The nanobody in this run covered a stretch of beta strands and neighbouring loops on a VOC domain-containing protein from Bacillales. That surface mixed aromatic and aliphatic side chains with two prolines and several acidic residues. All the structures and binding outcomes here came from computation, and none was measured.

Target sequence: MKLAFLYYPVTNLEDSLAFYRNTFGFEEAWREGEHTVALVLPNSDVRMLIEEDEQELSAGGVFLVDSVDAFYKEHKEYMTFVKEPLDIPPGRYAICRDISGNCLRIIDFSKEKATV

Starting nanobody: DVQLVESGGGLVQPGGSLRLSCAASGRTDSADIMGWFRQAPGKAREFVVAITRGGTTYDAVSLEGRFTISRDNAKNTVYLQINSLRPEDTAVYYCASFPRRRFSPIEDESKYDYWGQGTLVTVSS

Computed backbone of the complex, before any changes:
């Protein structure tokens, strides 16, 4: 398991970009569509994803695993999954909760060769 | 803006086949992933299939290969081939455009920015 991104859902993308740039100097690393921007963090190769998504206003880590489906099969008996494994463009994606109810986002890149 | 226009819907008999088309116009560089949803009478709209510009496909598990998507990038058009049609395939079929999002479910209709008006497929006994 590897921390791939920090995920920060926002209500207005451009307002949040201005906030992070002006307050902390976080610069845009790349954009994906009209709703997602990755920010450069100081002293880290980990990017902070900010995404305009009213449904998912819970920040957290996005963790890369070898296989989301294998992770789900191993842990589903004792972890709550808010989203069971689903297709995302680069691969598979699931959301589970810790004992305190915090969302843990789990990804793999099983389709990255076909997408990239 | 991307504009999407479906065609090819109609009345078919069980066991038949139908090919739907969706032509994209406008800012088609924003239509990296295109897909099909359907809504049967009295049911929620559901994901059918999607395809990238590079030809990678994403299929709803329940449809078991009866639905084949293809894409002609030169025409900015995607096609949905529906084979072995059943009465339960009766629905309005919607074409939709998924903007490039790395971590959003392909099956989540709320993540699709542009939609066609839909084309009705009726499978009658």

Residues are numbered sequentially along each chain, without an antibody numbering scheme. The nanobody started with most of its contacts in CDR3, supported by CDR1 and CDR2. Each step changed the running best, initially this starting design, and was compared with it.

## Step 1: S104E

S104E, in CDR3, lowered predicted affinity. The serine had only grazed target E51, D87, I88 and P89, and the variant could not be placed confidently on the target. Adding a negative charge near two acidic residues may have caused repulsion.

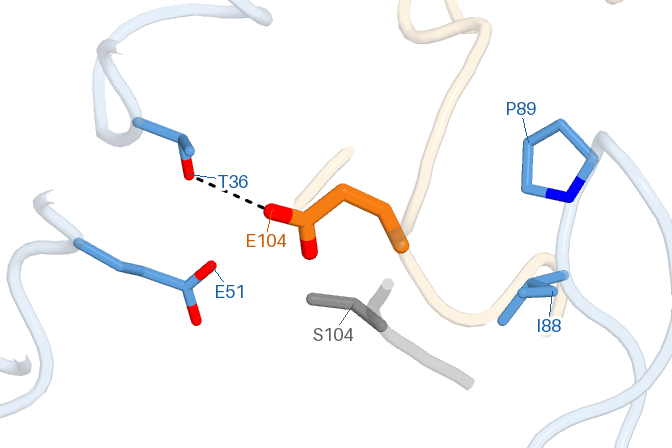
S104E near target T36, E51, I88 and P89, with the old side chain gray, the new one orange and target residues blue. Throughout, dashed lines are the polar contacts of just the one model drawn; the description keeps to bonds found in a majority of the models.

## Step 2: F103S

F103S made a poorer predicted binder. This CDR3 phenylalanine had rested against target F5, L49 and I107, a hydrophobic patch that a small, polar serine would probably leave uncovered. No reliable pose emerged.

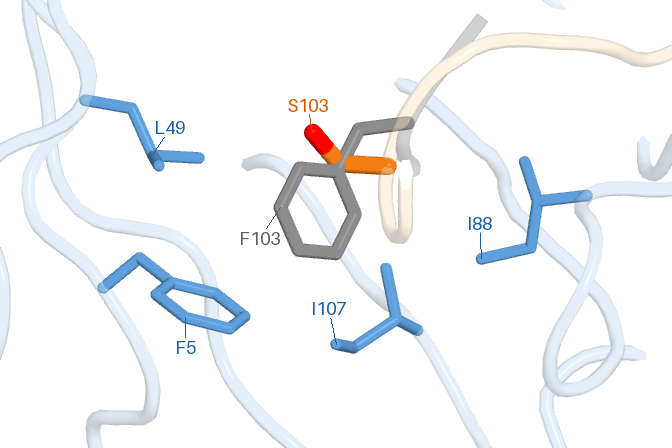
F103S beside target F5, L49, I88 and I107.

## Step 3: R102P and K111R

Together, the CDR3 changes R102P and K111R were expected to hurt. Binder R102 had formed a salt bridge with target E32, and binder K111 another with target D53. Proline removes a charge and a backbone hydrogen-bond donor, whereas arginine keeps lysine's charge. Proline was therefore the likelier culprit, but the uncertain pose left that open.

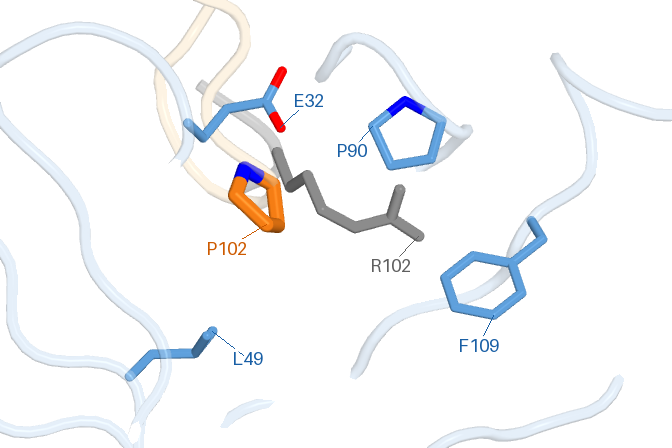
R102P with target E32, L49, P90 and F109.

## Step 4: T57W and F103M

Predicted affinity fell with T57W and F103M. In CDR2, T57 had made a backbone hydrogen bond to target K111, while binder F103 lay on the hydrophobic patch. No dependable model resulted, and either tryptophan's bulk or the loss of the flat phenyl ring could have been responsible.

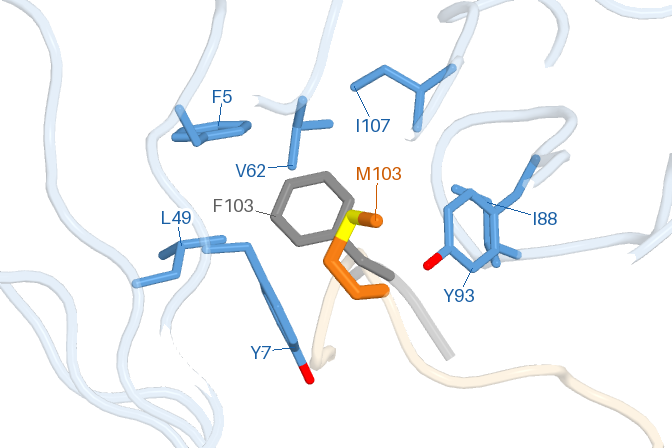
F103M among target F5, Y7, L49, V62, I88, Y93 and I107.

## Step 5: Y114L

Y114L gave a better predicted binder and became the running best. The tyrosine, at the end of CDR3, had only brushed target E34, and leucine made no consistent contact. Elsewhere, binder F103 gained packing against target I88, and binder D113 lost its hydrogen bond to target H35. The leucine's own contacts did not explain the gain, which may have come from the loop settling differently.

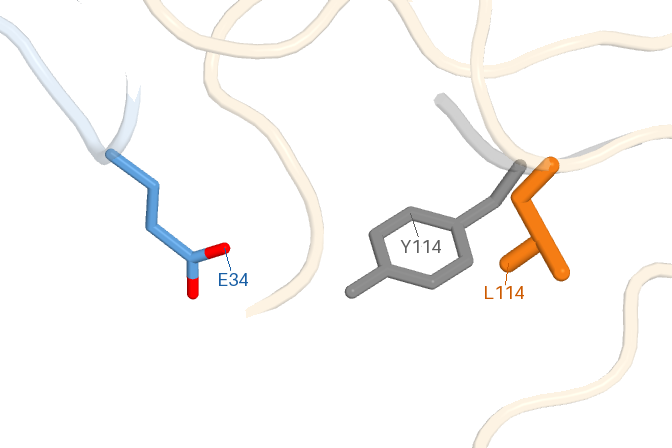
Y114L near target E34.

## Step 6: R101Y and S104I

With R101Y and S104I in CDR3, predicted affinity fell sharply. In the running best, R101 lay against target H35 and S104 made a hydrogen bond to target E51. The pair removed a positive charge and that serine hydroxyl beside an acidic surface. The variant's placement was uncertain, and neither change could be blamed individually.

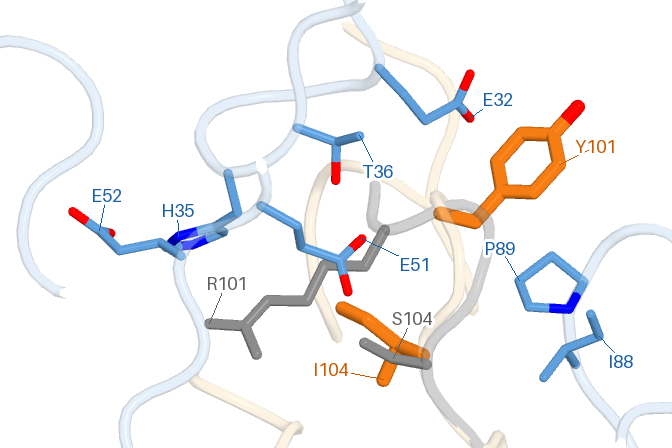
R101Y and S104I laid onto the earlier pose, with target E32, H35, T36, E51, E52, I88 and P89.

## Step 7: Y58R and R102G

Combining Y58R and R102G produced a much poorer predicted binder. Y58, in CDR2, had packed against target D87, P89 and K111 and hydrogen-bonded to the P89 backbone. Binder R102 had touched target W30, E32 and P90, with a salt bridge now to E112. Losing the ring and the long side chain together probably removed too much contact, and no convincing pose was found.

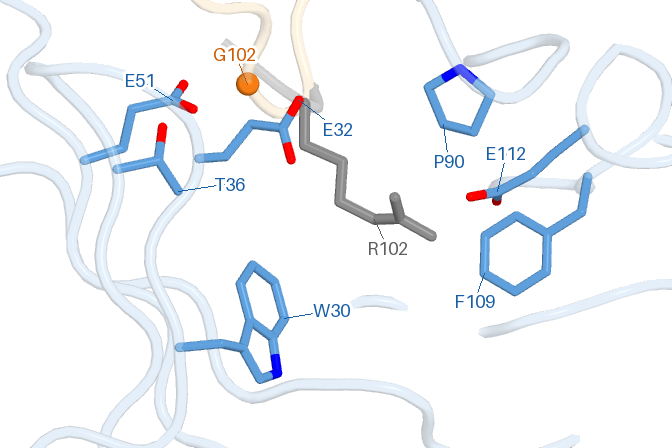
R102G laid onto the earlier pose, near target W30, E32, T36, E51, P90, F109 and E112.

## Step 8: R100F and S104G

R100F with S104G was expected to hurt badly. Binder R100, in CDR3, had lain along target E32 and G33, where a rigid ring might fit less well than a flexible chain. Glycine could not keep the serine's side-chain bond to target E51 and may also have loosened the loop. With no trustworthy pose, both explanations remained tentative.

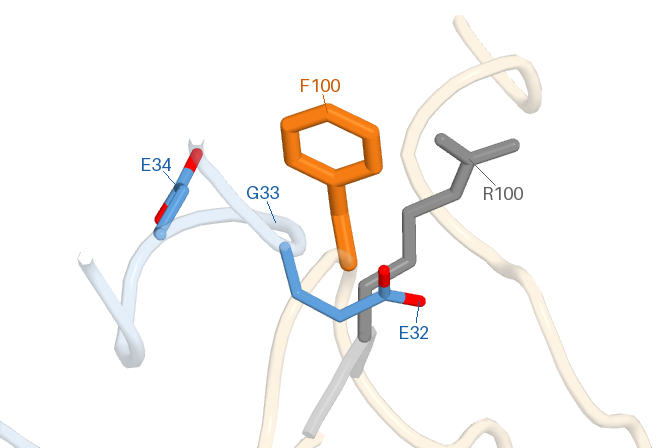
R100F laid onto the earlier pose, beside target E32, G33 and E34.

## Step 9: Y58R and F98L

Predicted affinity dropped steeply with Y58R and F98L, the latter in CDR3. Both original rings had packed against target P89, and aromatic faces often pair well with proline. Their loss plausibly explained why the variant found no settled position, although neither change was tested alone.

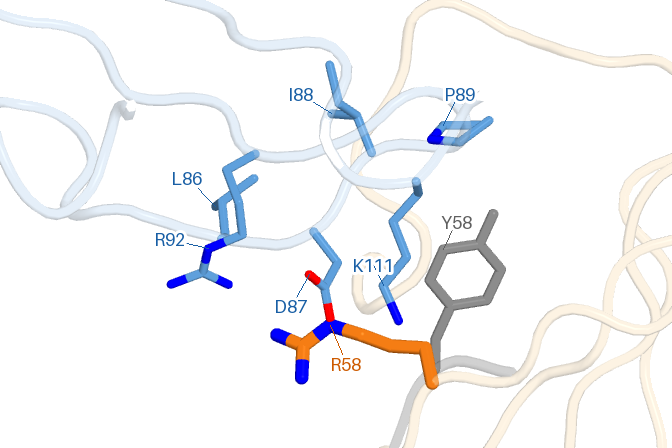
Y58R laid onto the earlier pose, with target L86, D87, I88, P89, R92 and K111.

## Step 10: R102P and K111R

Tried on the design carrying Y114L, R102P and K111R made a far poorer predicted binder. The original residues had formed salt bridges with target E112 and D53, respectively. As in step 3, the complex could not be modelled confidently, and proline's constraint on the backbone was a possible cause.

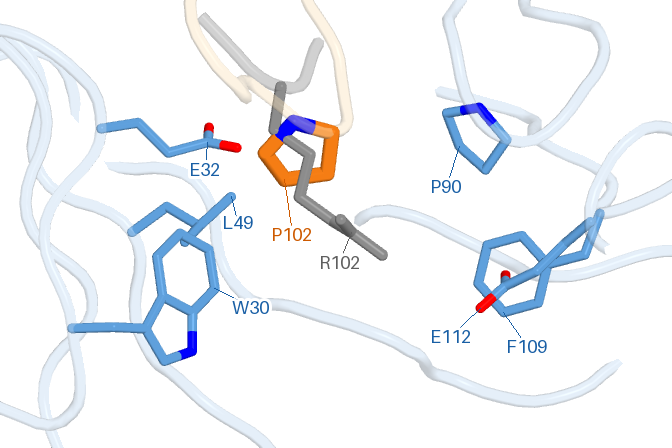
R102P near target W30, E32, L49, P90, F109 and E112.

## Step 11: R100L and R102M

Predicted affinity rose with R100L and R102M, and both entered the running best. Leucine kept the contacts with target E32 and G33 and added P89. Methionine gave up the salt bridge to target E112, packed against F5, L49 and P90, and made backbone hydrogen bonds to T36 and E51. Binder F103 lost target F5 but gained E51 and Y93.

Covering more hydrophobic surface may have outweighed the lost charges. Unlike proline or glycine, methionine offers a long, flexible, nonpolar chain, though the credit belonged to the pair.

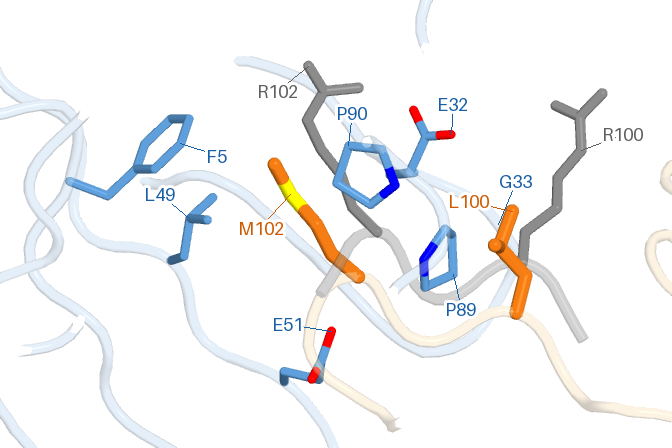
R102M and R100L with target F5, E32, G33, L49, E51, P89 and P90.

## Step 12: S30T and S104G

S30T and S104G caused a large fall in predicted affinity and left the pose unresolved. S30, in CDR1, had made no regular target contact, and S104 now only skimmed target E51, D53, D87, I88 and P89. These light contacts did not explain the loss. Glycine at 104 had now appeared in two large declines, hinting that extra CDR3 flexibility was costly.

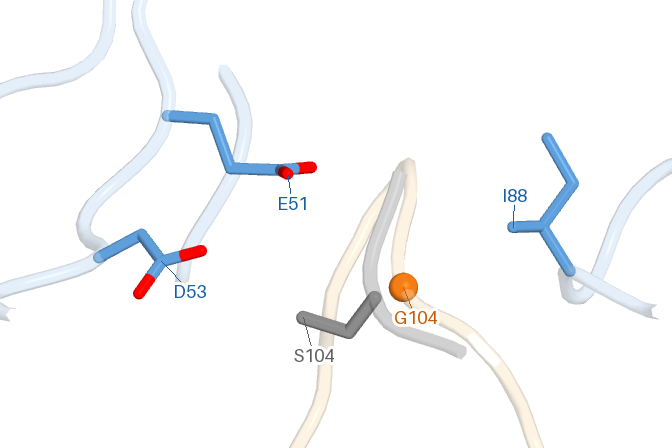
S104G laid onto the earlier pose, near target E51, D53 and I88.

## Step 13: P99S and F103I

The CDR3 pair P99S and F103I yielded a poorer predicted binder. Position 99 grazed target H35 both before and after. Isoleucine at 103 kept target Y7, L49, Y93 and the backbone bond to E51, but lost packing against E51, V62, I88 and I107. The smaller, branched side chain apparently filled the site less fully, though removing proline could also have relaxed the loop.

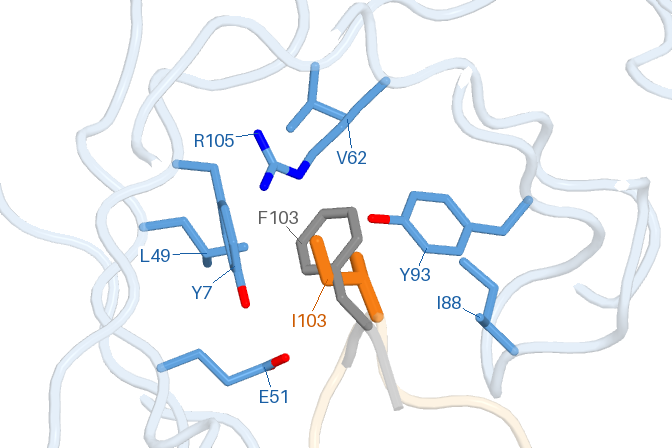
F103I among target Y7, L49, E51, V62, I88, Y93 and R105.

## Step 14: K111Y

Changing the binder's lysine with K111Y was expected to hurt. It had formed a salt bridge with target D53 and a hydrogen bond to Q55. Tyrosine packed against both and hydrogen-bonded to D53, but a neutral side chain apparently could not make up for the lost charge pair.

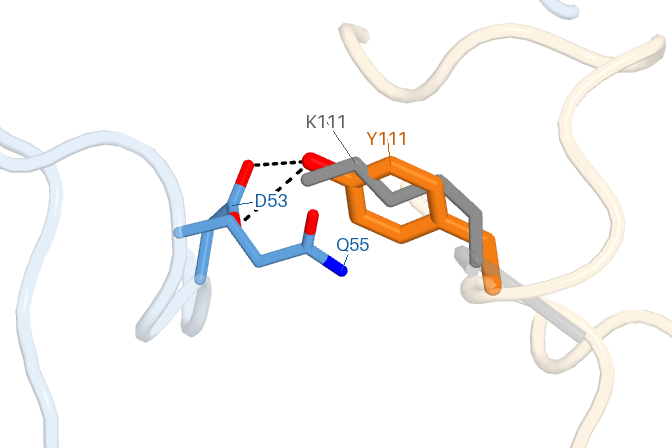
Binder change K111Y beside target D53 and Q55.

## Step 15: L100R and S104F

L100R and S104F were expected to help, and both were carried forward. The restored arginine packed against target E32 and P89 and formed salt bridges with E32 and E112. Phenylalanine packed against target D53, which serine had barely reached. Binder R101 gained packing and a salt bridge with target E52, while binder K111 lost its bridge to D53.

Better charge pairing and the new ring contact may both have contributed. Returning to arginine also suggested, without proving it, that methionine had driven the gain in step 11.

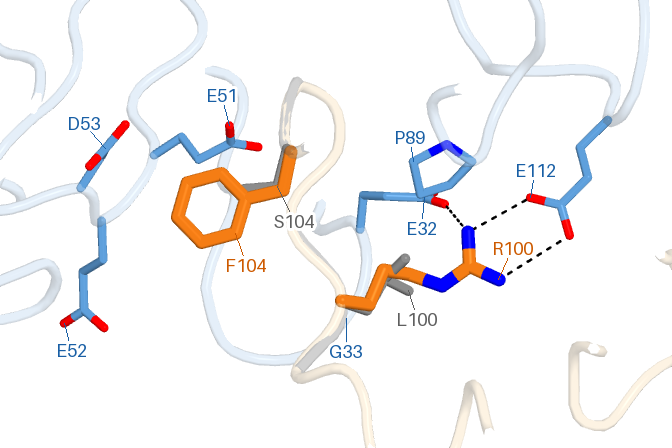
L100R and S104F with target E32, G33, E51, E52, D53, P89 and E112.

## Step 16: R101L

R101L alone sent predicted affinity sharply down. The arginine had packed against target H35, E51 and E52, hydrogen-bonded to H35 and the E52 backbone, and formed a salt bridge with E52. Leucine's side chain can make none of those polar interactions, which likely explained why no credible pose remained.

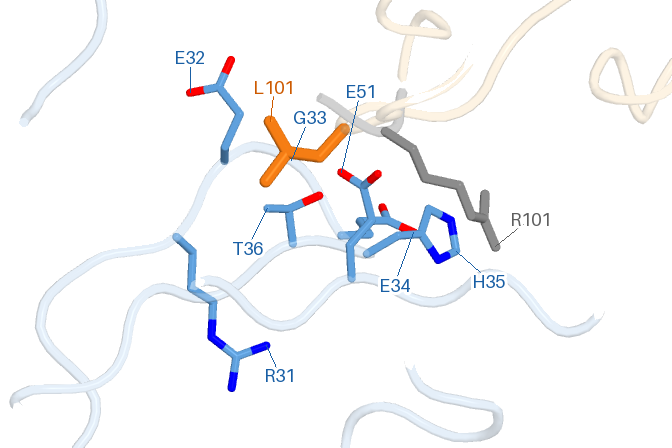
R101L laid onto the earlier pose, near target R31, E32, G33, E34, H35, T36 and E51.

## What the target favored

The best design came from step 15 and differed from the start by R102M, S104F and Y114L. It was a far better predicted binder, with a confidently modelled interface.

Final nanobody: DVQLVESGGGLVQPGGSLRLSCAASGRTDSADIMGWFRQAPGKAREFVVAITRGGTTYDAVSLEGRFTISRDNAKNTVYLQINSLRPEDTAVYYCASFPRRMFFPIEDESKYDLWGQGTLVTVSS

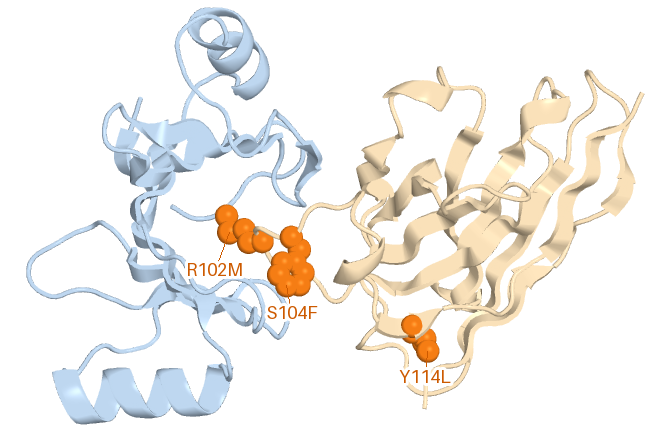
The final complex, with the target pale blue, the binder pale orange and side chains that differ from the start as orange spheres.

The predictions favored a hydrophobic centre in CDR3. Binder F103 covered target Y7, L49, V62, I88, Y93 and I107, while M102 reached F5, L49 and P90. Around target P89, the model placed binder I33, I106 and the rings of Y58 and F98. Backbone hydrogen bonds tied binder 102 and 103 to target E51, and binder I106 to target D87.

Along the acidic rim, the predictions favored arginine at binder 101, facing target E52, and at 100, facing E32 and E112, although leucine was tolerated at 100. Lysine beat tyrosine at binder 111, and leucine beat tyrosine at 114. Position 104 accommodated phenylalanine against target D53.

On single-change evidence, the predictions argued against serine at 103, glutamate at 104 and leucine at 101. Paired changes gave less certain warnings against other replacements of F103, proline or glycine at 102, glycine at 104, and removing the aromatic rings around target P89.